# Antibody Fv variants against Geobacter metallireducens dUTPase

The target was deoxyuridine 5'-triphosphate nucleotidohydrolase (dUTPase) from Geobacter metallireducens: MERCVVKVRRVRGGDQNLPCYMTVHAAGMDLCADLVDDLVLNPGERKLVPTGLAIALPDGFEAQIRPRSGLALKHGIALVNSPGTIDPDYRGEIGVILINHGSEPFVVRRGERIAQMVFAPFARAELVEVDELDETARGEGGFGHTGR

The starting binder was an antibody Fv: VH: EVQLVESGGGLVQPGGSLRLSCAASGFTFSDYLMNWVRQAPGKGLEWVGEIYSDLMGGTTHYAESVKGRFTISRDDSKNSLYLQMNSLKTEDTAVYYCARSKLKLNGLVFYTNGLDPWGQGTTVTVSS VL: DIVMTQTPLSLSVTPGQPASISCKSSQSLVISKGKDALNWVLQKPGQSPQRLIYESSNRSSGVPDRFSGSGSGTDFTLKISRVEAEDVGVYYCMQSLYLPTFGQGTKLEIK

Folding the sequences together gives this model.
């Protein structure tokens, strides 16, 4: 497991706890809503929820923002632009676009855990055009070949 | 033509209240963040506060100097922005401008591209 | 808060000569490569402010091309290639990355 140092800033100040890993082996940290007043998501609505945080990643690392499974299962809350990617040198405030696929209004309160943030190294690809792709062990026999 | 027109300024005693309005035209008001900025006589520009669009929950933020005393609201059906000023102090004496900002996204991070346009301003004088 | 520091605070320029105003922020304003949340505002005498430059180098509509913005990170510059009489006023830098903050202003006068 590769360790990276990520600088974080509270963009409006305040004293709420910073994200942390919930367990030793957790892949992500919870992001919380930084709201003054409650934000209501009626069924079918989407809204941008500020986190009050900005980050600075080291070179070669990205941050991805992913939905929380508990909100998805219990309330039908998803992220519109998931997974979202944050590049190393971006300094803007992290915002999460939530959508309510449930049948009842959902209220987002200050400090509500609304998404998870995962840090990962990334590769910069060099594309090489070819006439044919190499055959795999699965070859032409598998319907699971889902070229993209 | 995009226009912002402030009104409601005047003379008020310390401890008093005043409500400013800003009428918007020439753009889809509900899509934009709106701001109040003030300028004391002979001084520079000071941001007072903002209100987000409904897409962002209509949330408000304030400069520390006015927090708890000023309240920003908007009525998208009337293309109008408001500033309720309570417990006014002599240091609140200024020209008050409304100004528009546009939310910009770069991936999952957001910012604004400054304040454009600005209204013509309305003068608030707080003196006894 | 992000502190914005302008130099000089006052500038007297002969018409037709260039002018340059510096703005430094207390932290990086980078949005993405080549794009910073730094804006320049002009307030002409007796008028309301108007945006000149946004995202460090983009001119607002109607702004003459003698105005140019440059810089990245924490250091920014507004240049006027040839100052005209209509350019007098107070120039402010401001950041719009988070809660907006302004520089102190630079008063430009014609000599």
């Amino acid at each position: 497991m590769e360790r990276c140092v990520v600088k974080v800033r509270r963009v409006r100040g305040g004293d709420q706890n910073l994200p942390c890993y919930m367990t030793v082996h957790a892949a992500g940290m919870d992001l919380c809503a930084d709201l003054v007043d409650d934000l209501v998501l009626n069924p079918g609505e989407r809204k941008l929820v500020p986190t009050g945080l900005a980050i600075a990643l080291p070179d070669g690392f990205e941050a991805q923002i992913r939905p929380r499974s508990g909100l998805a299962l219990k309330h039908g809350i998803a992220l519109v632009n998931s997974p979202g990617t944050i590049d190393p040198d971006y300094r803007g405030e992290i915002g999460v676009i939530l959508i309510n696929h449930g049948s009842e209004p959902f209220v987002v309160r200050r400090g509500e855990r609304i998404a998870q943030m995962v840090f990962a190294p990334f590769a910069r690809a060099e594309l090489v055009e070819v006439d044919e792709l190499d055959e795999t062990a699965r070859g032409e026999g598998g319907f699971g070949h889902t070229g993209r | 033509e995009v226009q912002l027109v402030e009104s409601g300024g005047g003379l008020v005693q310390p401890g008093g209240s005043l409500r400013l309005s800003c009428a918007a035209s020439g753009f889809t008001f509900s899509d934009y963040l709106m701001n109040w900025v003030r300028q004391a006589p002979g001084k520079g520009l000071e941001w007072v506060g903002e209100i987000y669009s409904d897409l962002m929950g209509g949330t408000t933020h304030y400069a520390e100097s006015v927090k708890g005393r000023f309240t920003i609201s908007r009525d998208d059906s009337k293309n109008s922005l408001y500033l309720q000023m309570n417990s006014l102090k002599t240091e609140d004496t200024a020209v008050y401008y409304c100004a528009r900002s546009k939310l910009k996204l770069n991936g999952l991070v957001f910012y604004t591209n400054g304040l454009d346009p600005w209204g013509q301003g309305t003068t608030v004088t707080v003196s006894s | 808060d992000i502190v914005m520091t302008q130099t000089p605070l006052s500038l007297s320029v002969t018409p037709g000569q260039p002018a340059s105003i510096s703005c430094k922020s207390s932290q990086s304003l980078v949005i993405s490569k080549g794009k910073d949340a730094l804006n320049w505002v002009l307030q002409k005498p007796g008028q309301s402010p108007q945006r000149l430059i946004y995202e460090s180098s983009n001119r607002s509509s109607g702004v003459p091309d003698r105005f140019s913005g440059s810089g990245s990170g924490t250091d920014f510059t507004l240049k006027i290639s040839r100052v005209e009489a209509e350019d007098v006023g107070v120039y402010y830098c401001m950041q719009s990355l988070y809660l907006p903050t302004f520089g102190q202003g630079t008063k430009l006068e014609i000599k």

Heavy-chain residues carry the prefix H:, light-chain residues L:, and target residues none. Numbering runs sequentially along each chain rather than by an antibody scheme. All structures and effects on binding described here were computed, not observed in experiments.

The site consisted of several target strands and their neighbouring loops. CDR-H3 lay against the strand running from Glu93 to Gly95, making backbone hydrogen bonds through H:Leu108 and H:Phe110. CDR-H2 met Arg46, Lys47 and Leu48, while the light chain faced Arg9, Val11, Arg12 and the loop around Arg91. Each variant was built on and compared with the template, meaning the best design so far, initially the starting Fv.

## Variant 1: L:tyrosine 98 to isoleucine

Changing L:tyrosine 98 to isoleucine in CDR-L3 was predicted to be harmless. The tyrosine had rested against Arg9, Val11, Ala54 and Gly92 and formed a hydrogen bond to the Arg91 backbone. Isoleucine reached only Val11. Elsewhere, H:Leu55 gained packing with Leu48 and L:Ser28 with Arg91, while H:Val109 left Glu93. Either the ring contributed less than its contacts suggested or the new packing compensated. The template kept tyrosine.

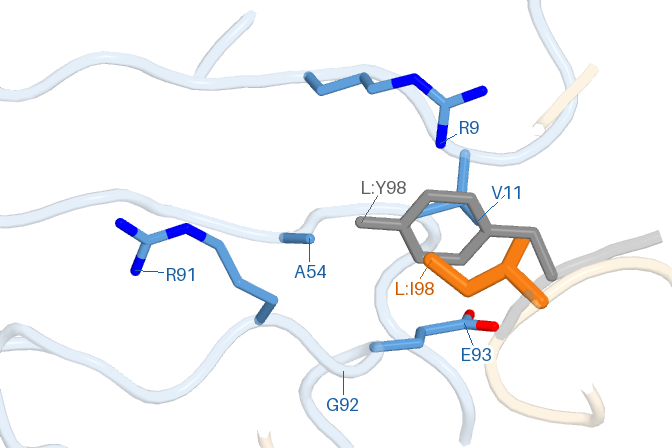
L:tyrosine 98 to isoleucine near Arg9, Val11, Ala54 and Arg91, with the old side chain gray, the new one orange and target residues blue. The close-ups each come from a single predicted structure, whose polar contacts are dashed; the text follows the consensus of the predictions, so the two can differ.

## Variant 2: H:phenylalanine 110 to lysine

The CDR-H3 mutation H:phenylalanine 110 to lysine was predicted to be severely harmful. The ring had covered Leu48, Pro50, Glu93, Ile94 and Gly95, with its backbone bonded to that of Glu93. The lysine variant could not be placed reliably on the target, so its contacts were unknown. A flexible, charged side chain was probably a poor substitute on this largely nonpolar patch. It was not kept.

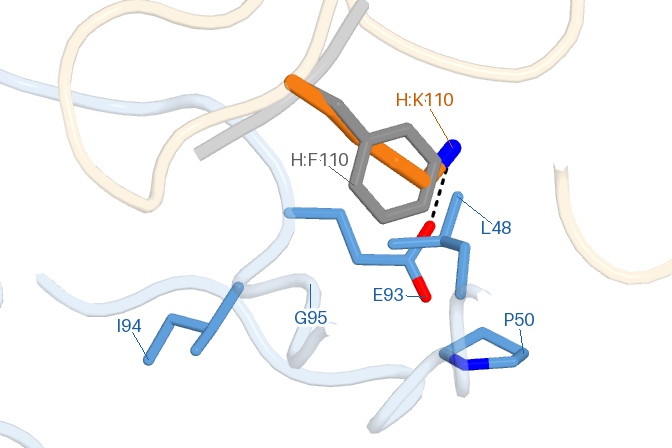
H:phenylalanine 110 to lysine beside Leu48, Pro50, Glu93, Ile94 and Gly95.

## Variant 3: H:leucine 55 to valine

In CDR-H2, H:leucine 55 to valine was predicted to be harmful. Leucine had leaned on Arg46 and shared a backbone hydrogen bond with Leu48, whereas valine only grazed Arg46, Lys47 and Leu48. Valine is shorter and branches closer to the backbone, so it may have lacked the reach to hold the loop against this strand. Leucine stayed in the template.

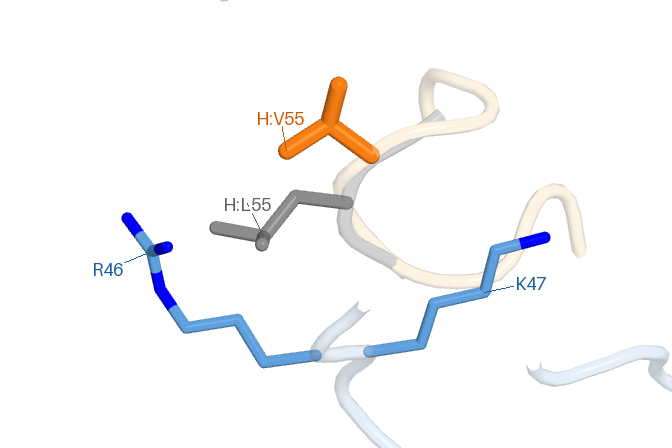
H:leucine 55 to valine beside Arg46 and Lys47.

## Variant 4: H:methionine 56 to tryptophan and H:phenylalanine 110 to tyrosine

Together, H:methionine 56 to tryptophan and H:phenylalanine 110 to tyrosine were predicted to be harmful. In CDR-H2, tryptophan touched Leu48 as methionine had. Tyrosine preserved most of the phenylalanine contacts and added a hydrogen bond to Glu93, but lost Pro50.

Hydrogen bonds also appeared from H:Asn106 to Tyr90 and from the L:Lys33 backbone to Asp89. However, Leu48 lost its backbone bond with H:Leu55 and its packing with H:Leu103, and H:Val109 left Glu93. The larger side chains may have crowded the area around Leu48, though neither could be blamed separately. Both were dropped.

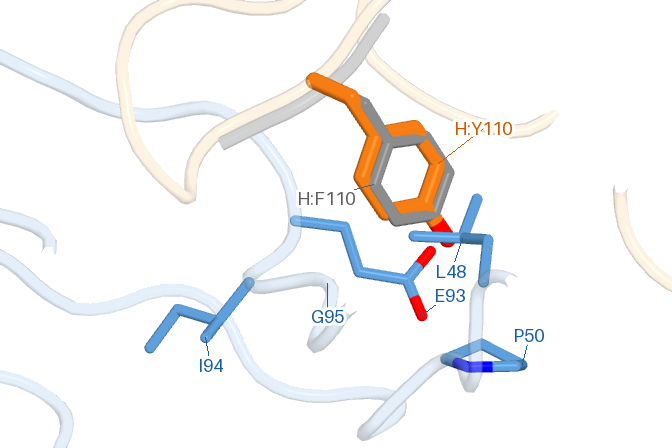
H:phenylalanine 110 to tyrosine with Leu48, Pro50, Glu93, Ile94 and Gly95.

## Variant 5: H:methionine 56 to isoleucine

The prediction for H:methionine 56 to isoleucine was that it was harmless. Both residues lay against Leu48, and the rest of the interface was unchanged. A medium-sized hydrophobic side chain seemed sufficient for this contact, whether straight or branched. With no advantage to the swap, methionine remained.

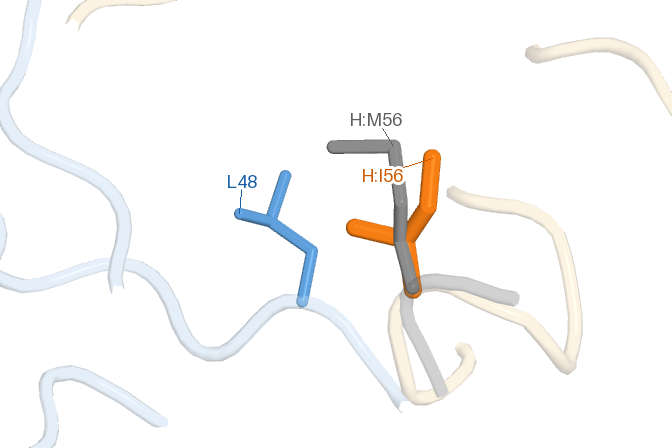
H:methionine 56 to isoleucine next to Leu48.

## Variant 6: L:leucine 97 to phenylalanine

Mutating L:leucine 97 to phenylalanine in CDR-L3 was predicted to be harmful. The ring retained the leucine's contacts with Arg91 and Gly92 and extended to Arg9. Meanwhile, the backbone hydrogen bond between L:Val30 and Arg91 disappeared, L:Tyr98 lost Ala54, and H:Leu103 lost Leu48. The added bulk appeared to gain local contact at the expense of how its neighbours sat. The template was unchanged.

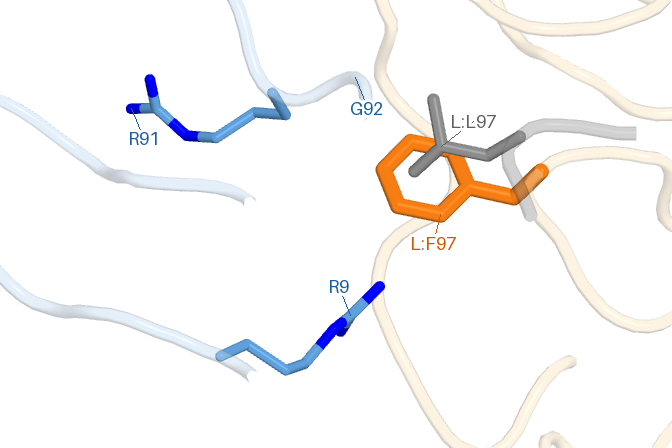
L:leucine 97 to phenylalanine among Arg9, Arg91 and Gly92.

## Variant 7: H:phenylalanine 110 to threonine

A harmful effect was predicted for H:phenylalanine 110 to threonine. Threonine kept the backbone pairing with Glu93 and added a side-chain hydrogen bond to that residue's backbone. All of the ring's packing vanished, however, as did the contact of H:Val109 with Glu93. The extra polar bond apparently could not repay the loss of nonpolar cover over Leu48, Pro50 and Ile94. Phenylalanine was retained.

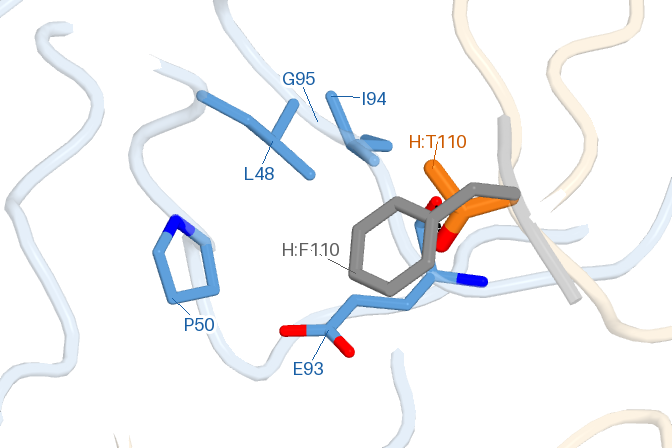
H:phenylalanine 110 to threonine facing Leu48, Pro50, Glu93, Ile94 and Gly95.

## Variant 8: H:leucine 55 to phenylalanine and L:isoleucine 31 to valine

The combination of H:leucine 55 to phenylalanine and L:isoleucine 31 to valine was predicted to be helpful. Phenylalanine held on to Arg46 and the Leu48 backbone bond while spreading across Lys47, Leu48 and Ile97. In CDR-L1, valine merely brushed Tyr90, like the isoleucine before it. The H:Gly107 backbone gained a hydrogen bond to Asn81, while packing was lost between H:Val109 and Glu93 and between L:Gln27 and Arg9.

An aromatic ring can lie along the aliphatic stems of arginine and lysine, making H:Phe55 a plausible contributor, but no variant separated the two mutations. Both entered the template.

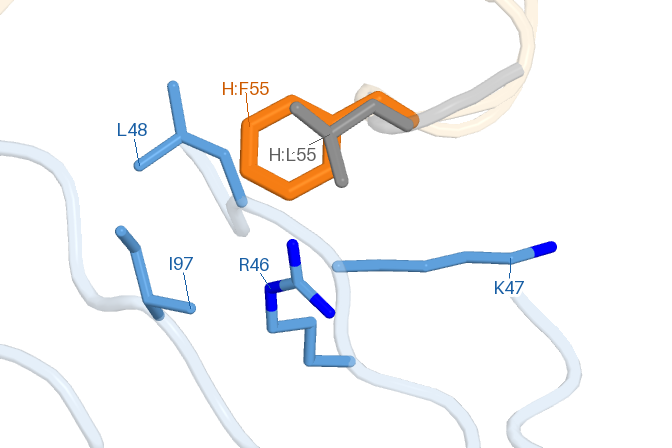
H:leucine 55 to phenylalanine with Arg46, Lys47, Leu48 and Ile97.

## Variant 9: H:valine 109 to arginine

In CDR-H3, H:valine 109 to arginine was predicted to be very harmful. Valine had nestled against Ile86 and Gly92 in the template, but no dependable arrangement of the complex emerged with arginine. There was probably too little room for a long, charged side chain where the loop ran so close to the target. The mutation was discarded.

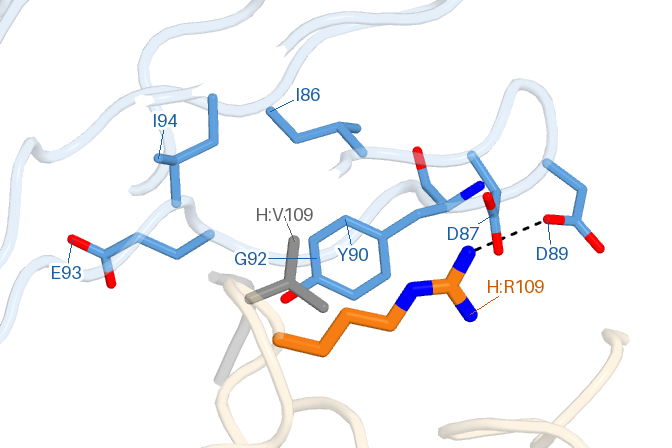
H:valine 109 to arginine near Ile86, Tyr90, Gly92 and Glu93.

## Variant 10: H:asparagine 106 to isoleucine and H:valine 109 to glycine

Pairing H:asparagine 106 to isoleucine with H:valine 109 to glycine, both in CDR-H3, was predicted to be harmless. Isoleucine settled against Tyr90, which asparagine had only skimmed. Glycine gave up the valine's packing with Ile86 and Gly92, making only faint contact with Tyr90 and Glu93.

New backbone hydrogen bonds joined H:Leu108 to Thr85 and H:Phe110 to Tyr90. Against that, L:Gln27 and L:Val30 lost their hydrogen bonds to Arg9 and Arg91, L:Ser32 left Tyr90, and H:Asp54 approached the similarly charged Glu45. Gains and losses may have cancelled. Neither mutation was carried forward.

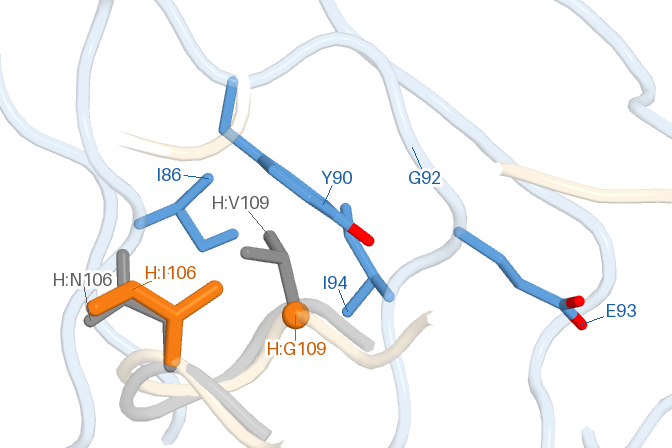
H:valine 109 to glycine and H:asparagine 106 to isoleucine with Ile86, Tyr90, Gly92 and Glu93.

## Variant 11: H:asparagine 106 to leucine

On its own, H:asparagine 106 to leucine was computed to be harmless. The asparagine's marginal touch on Tyr90 gave way to no lasting contact, while H:Val109 picked up packing with Tyr90. This side chain seemed to contribute little either way, and the template kept asparagine.

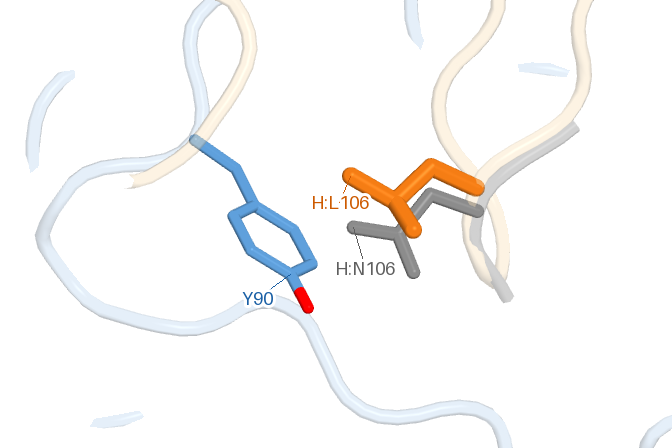
H:asparagine 106 to leucine near Tyr90.

## Variant 12: L:leucine 97 to arginine

The mutation L:leucine 97 to arginine was predicted to be strongly harmful. Leucine had lain against Arg91, and the variant gave no trustworthy binding geometry from which to read new contacts. A positive charge near Arg91 and Arg9 could have been repelled. Since phenylalanine had also fared poorly here, size may have mattered too. Leucine stayed.

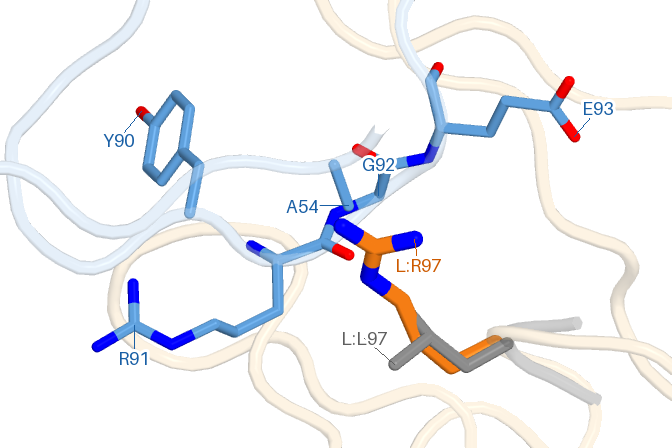
L:leucine 97 to arginine, overlaid on the template's pose, with Ala54, Tyr90, Arg91, Gly92 and Glu93.

## Variant 13: H:leucine 108 to isoleucine

Changing H:leucine 108 to isoleucine in CDR-H3 was predicted to be helpful. Both isomers sat among Ile65, Asn81, Gly84 and Ile86 and paired with the Gly95 backbone, although isoleucine no longer touched Thr85. H:Val109 regained Glu93, and H:Thr59 lost a contact with Val36. These small shifts did not clearly explain the improvement. The variant became the template.

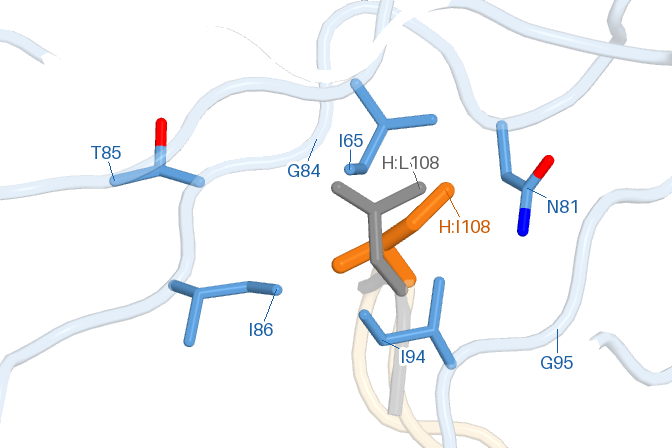
H:leucine 108 to isoleucine among Ile65, Asn81, Gly84, Thr85, Ile86 and Gly95.

## Variant 14: H:isoleucine 108 to asparagine

At the same position, H:isoleucine 108 to asparagine was predicted to be harmless. Asparagine kept the Ile65 contact and the backbone pairing with Gly95. It traded the remaining packing for hydrogen bonds to the Asn81 side chain and the backbones of Asn81, Gly84 and Gly95. H:Thr59 returned to Val36, and H:Val109 left Glu93. The pocket offered polar groups as well as hydrocarbon, so a well-satisfied amide could apparently stand in for isoleucine. The template retained H:Ile108.

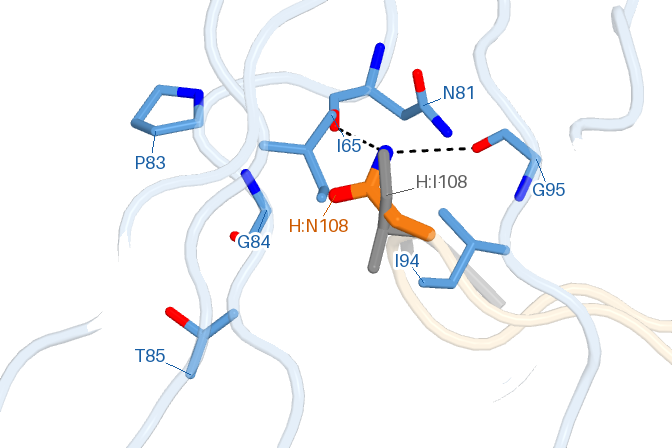
H:isoleucine 108 to asparagine with Ile65, Asn81, Gly84 and Gly95.

## Variant 15: L:aspartate 36 to serine

In CDR-L1, L:aspartate 36 to serine was predicted to be helpful. Neither residue made persistent contact with the target. Elsewhere, H:Thr59 gained packing with Val36 and L:Ser32 lost it with Tyr90. Removing the charge may have altered the loop indirectly, but the contacts did not account for the result. Serine was carried forward.

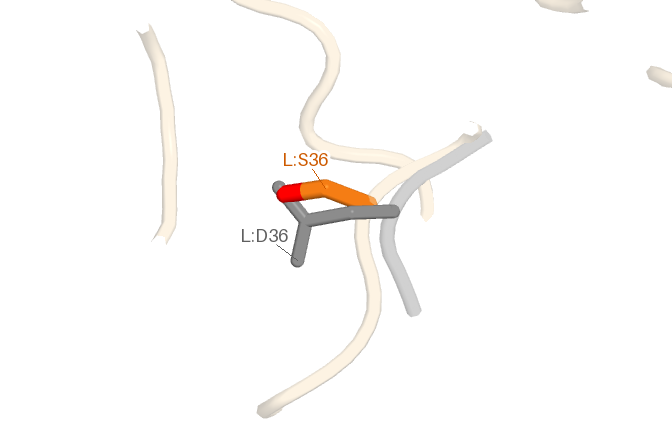
L:aspartate 36 to serine, with no target residue near enough to be drawn.

## The resulting design

The best design overall was variant 15: VH: EVQLVESGGGLVQPGGSLRLSCAASGFTFSDYLMNWVRQAPGKGLEWVGEIYSDFMGGTTHYAESVKGRFTISRDDSKNSLYLQMNSLKTEDTAVYYCARSKLKLNGIVFYTNGLDPWGQGTTVTVSS VL: DIVMTQTPLSLSVTPGQPASISCKSSQSLVVSKGKSALNWVLQKPGQSPQRLIYESSNRSSGVPDRFSGSGSGTDFTLKISRVEAEDVGVYYCMQSLYLPTFGQGTKLEIK

It differed from the start by H:Phe55, H:Ile108, L:Val31 and L:Ser36. Together these mutations were predicted to be very helpful, and the interface was modelled with confidence.

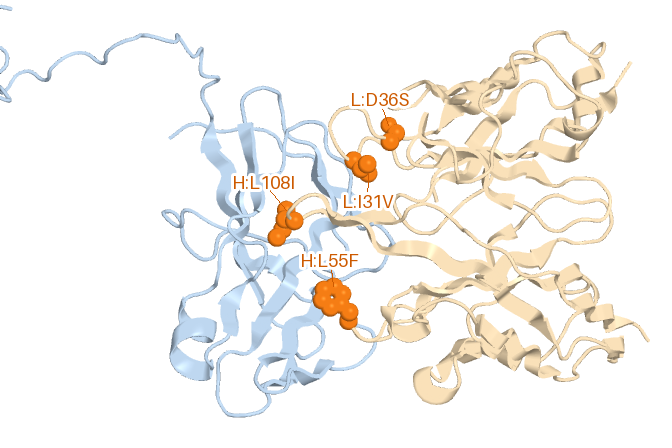
The whole final complex, with the target pale blue, the binder pale orange and side chains that differ from the start as orange spheres.

## What this target wants from a binder

The predictions favored a CDR-H3 paired by its backbone with Glu93 and Gly95. H:110 did best with phenylalanine covering Leu48, Pro50 and Ile94. H:109 suited a small residue, valine, with glycine tolerated alongside H:Ile106. H:108 preferred isoleucine to leucine and accepted a hydrogen-bonding asparagine about equally well.

On the flanks, the favored designs placed phenylalanine at H:55 across Arg46 to Leu48, although it was tested only with L:Val31, and kept the neighbouring salt bridge from H:Asp54 to Lys47. They had a moderately sized, neutral leucine at L:97 against Arg91, and serine rather than aspartate at L:36. H:56, H:106 and L:98 each tolerated an aliphatic replacement.

The predictions argued against long, positively charged residues at H:109, H:110 and L:97, against shrinking H:55 or H:110, and against extra bulk at L:97 or at H:56 and H:110 together. Overall, they favored nonpolar packing that left the backbone hydrogen bonds to the target intact.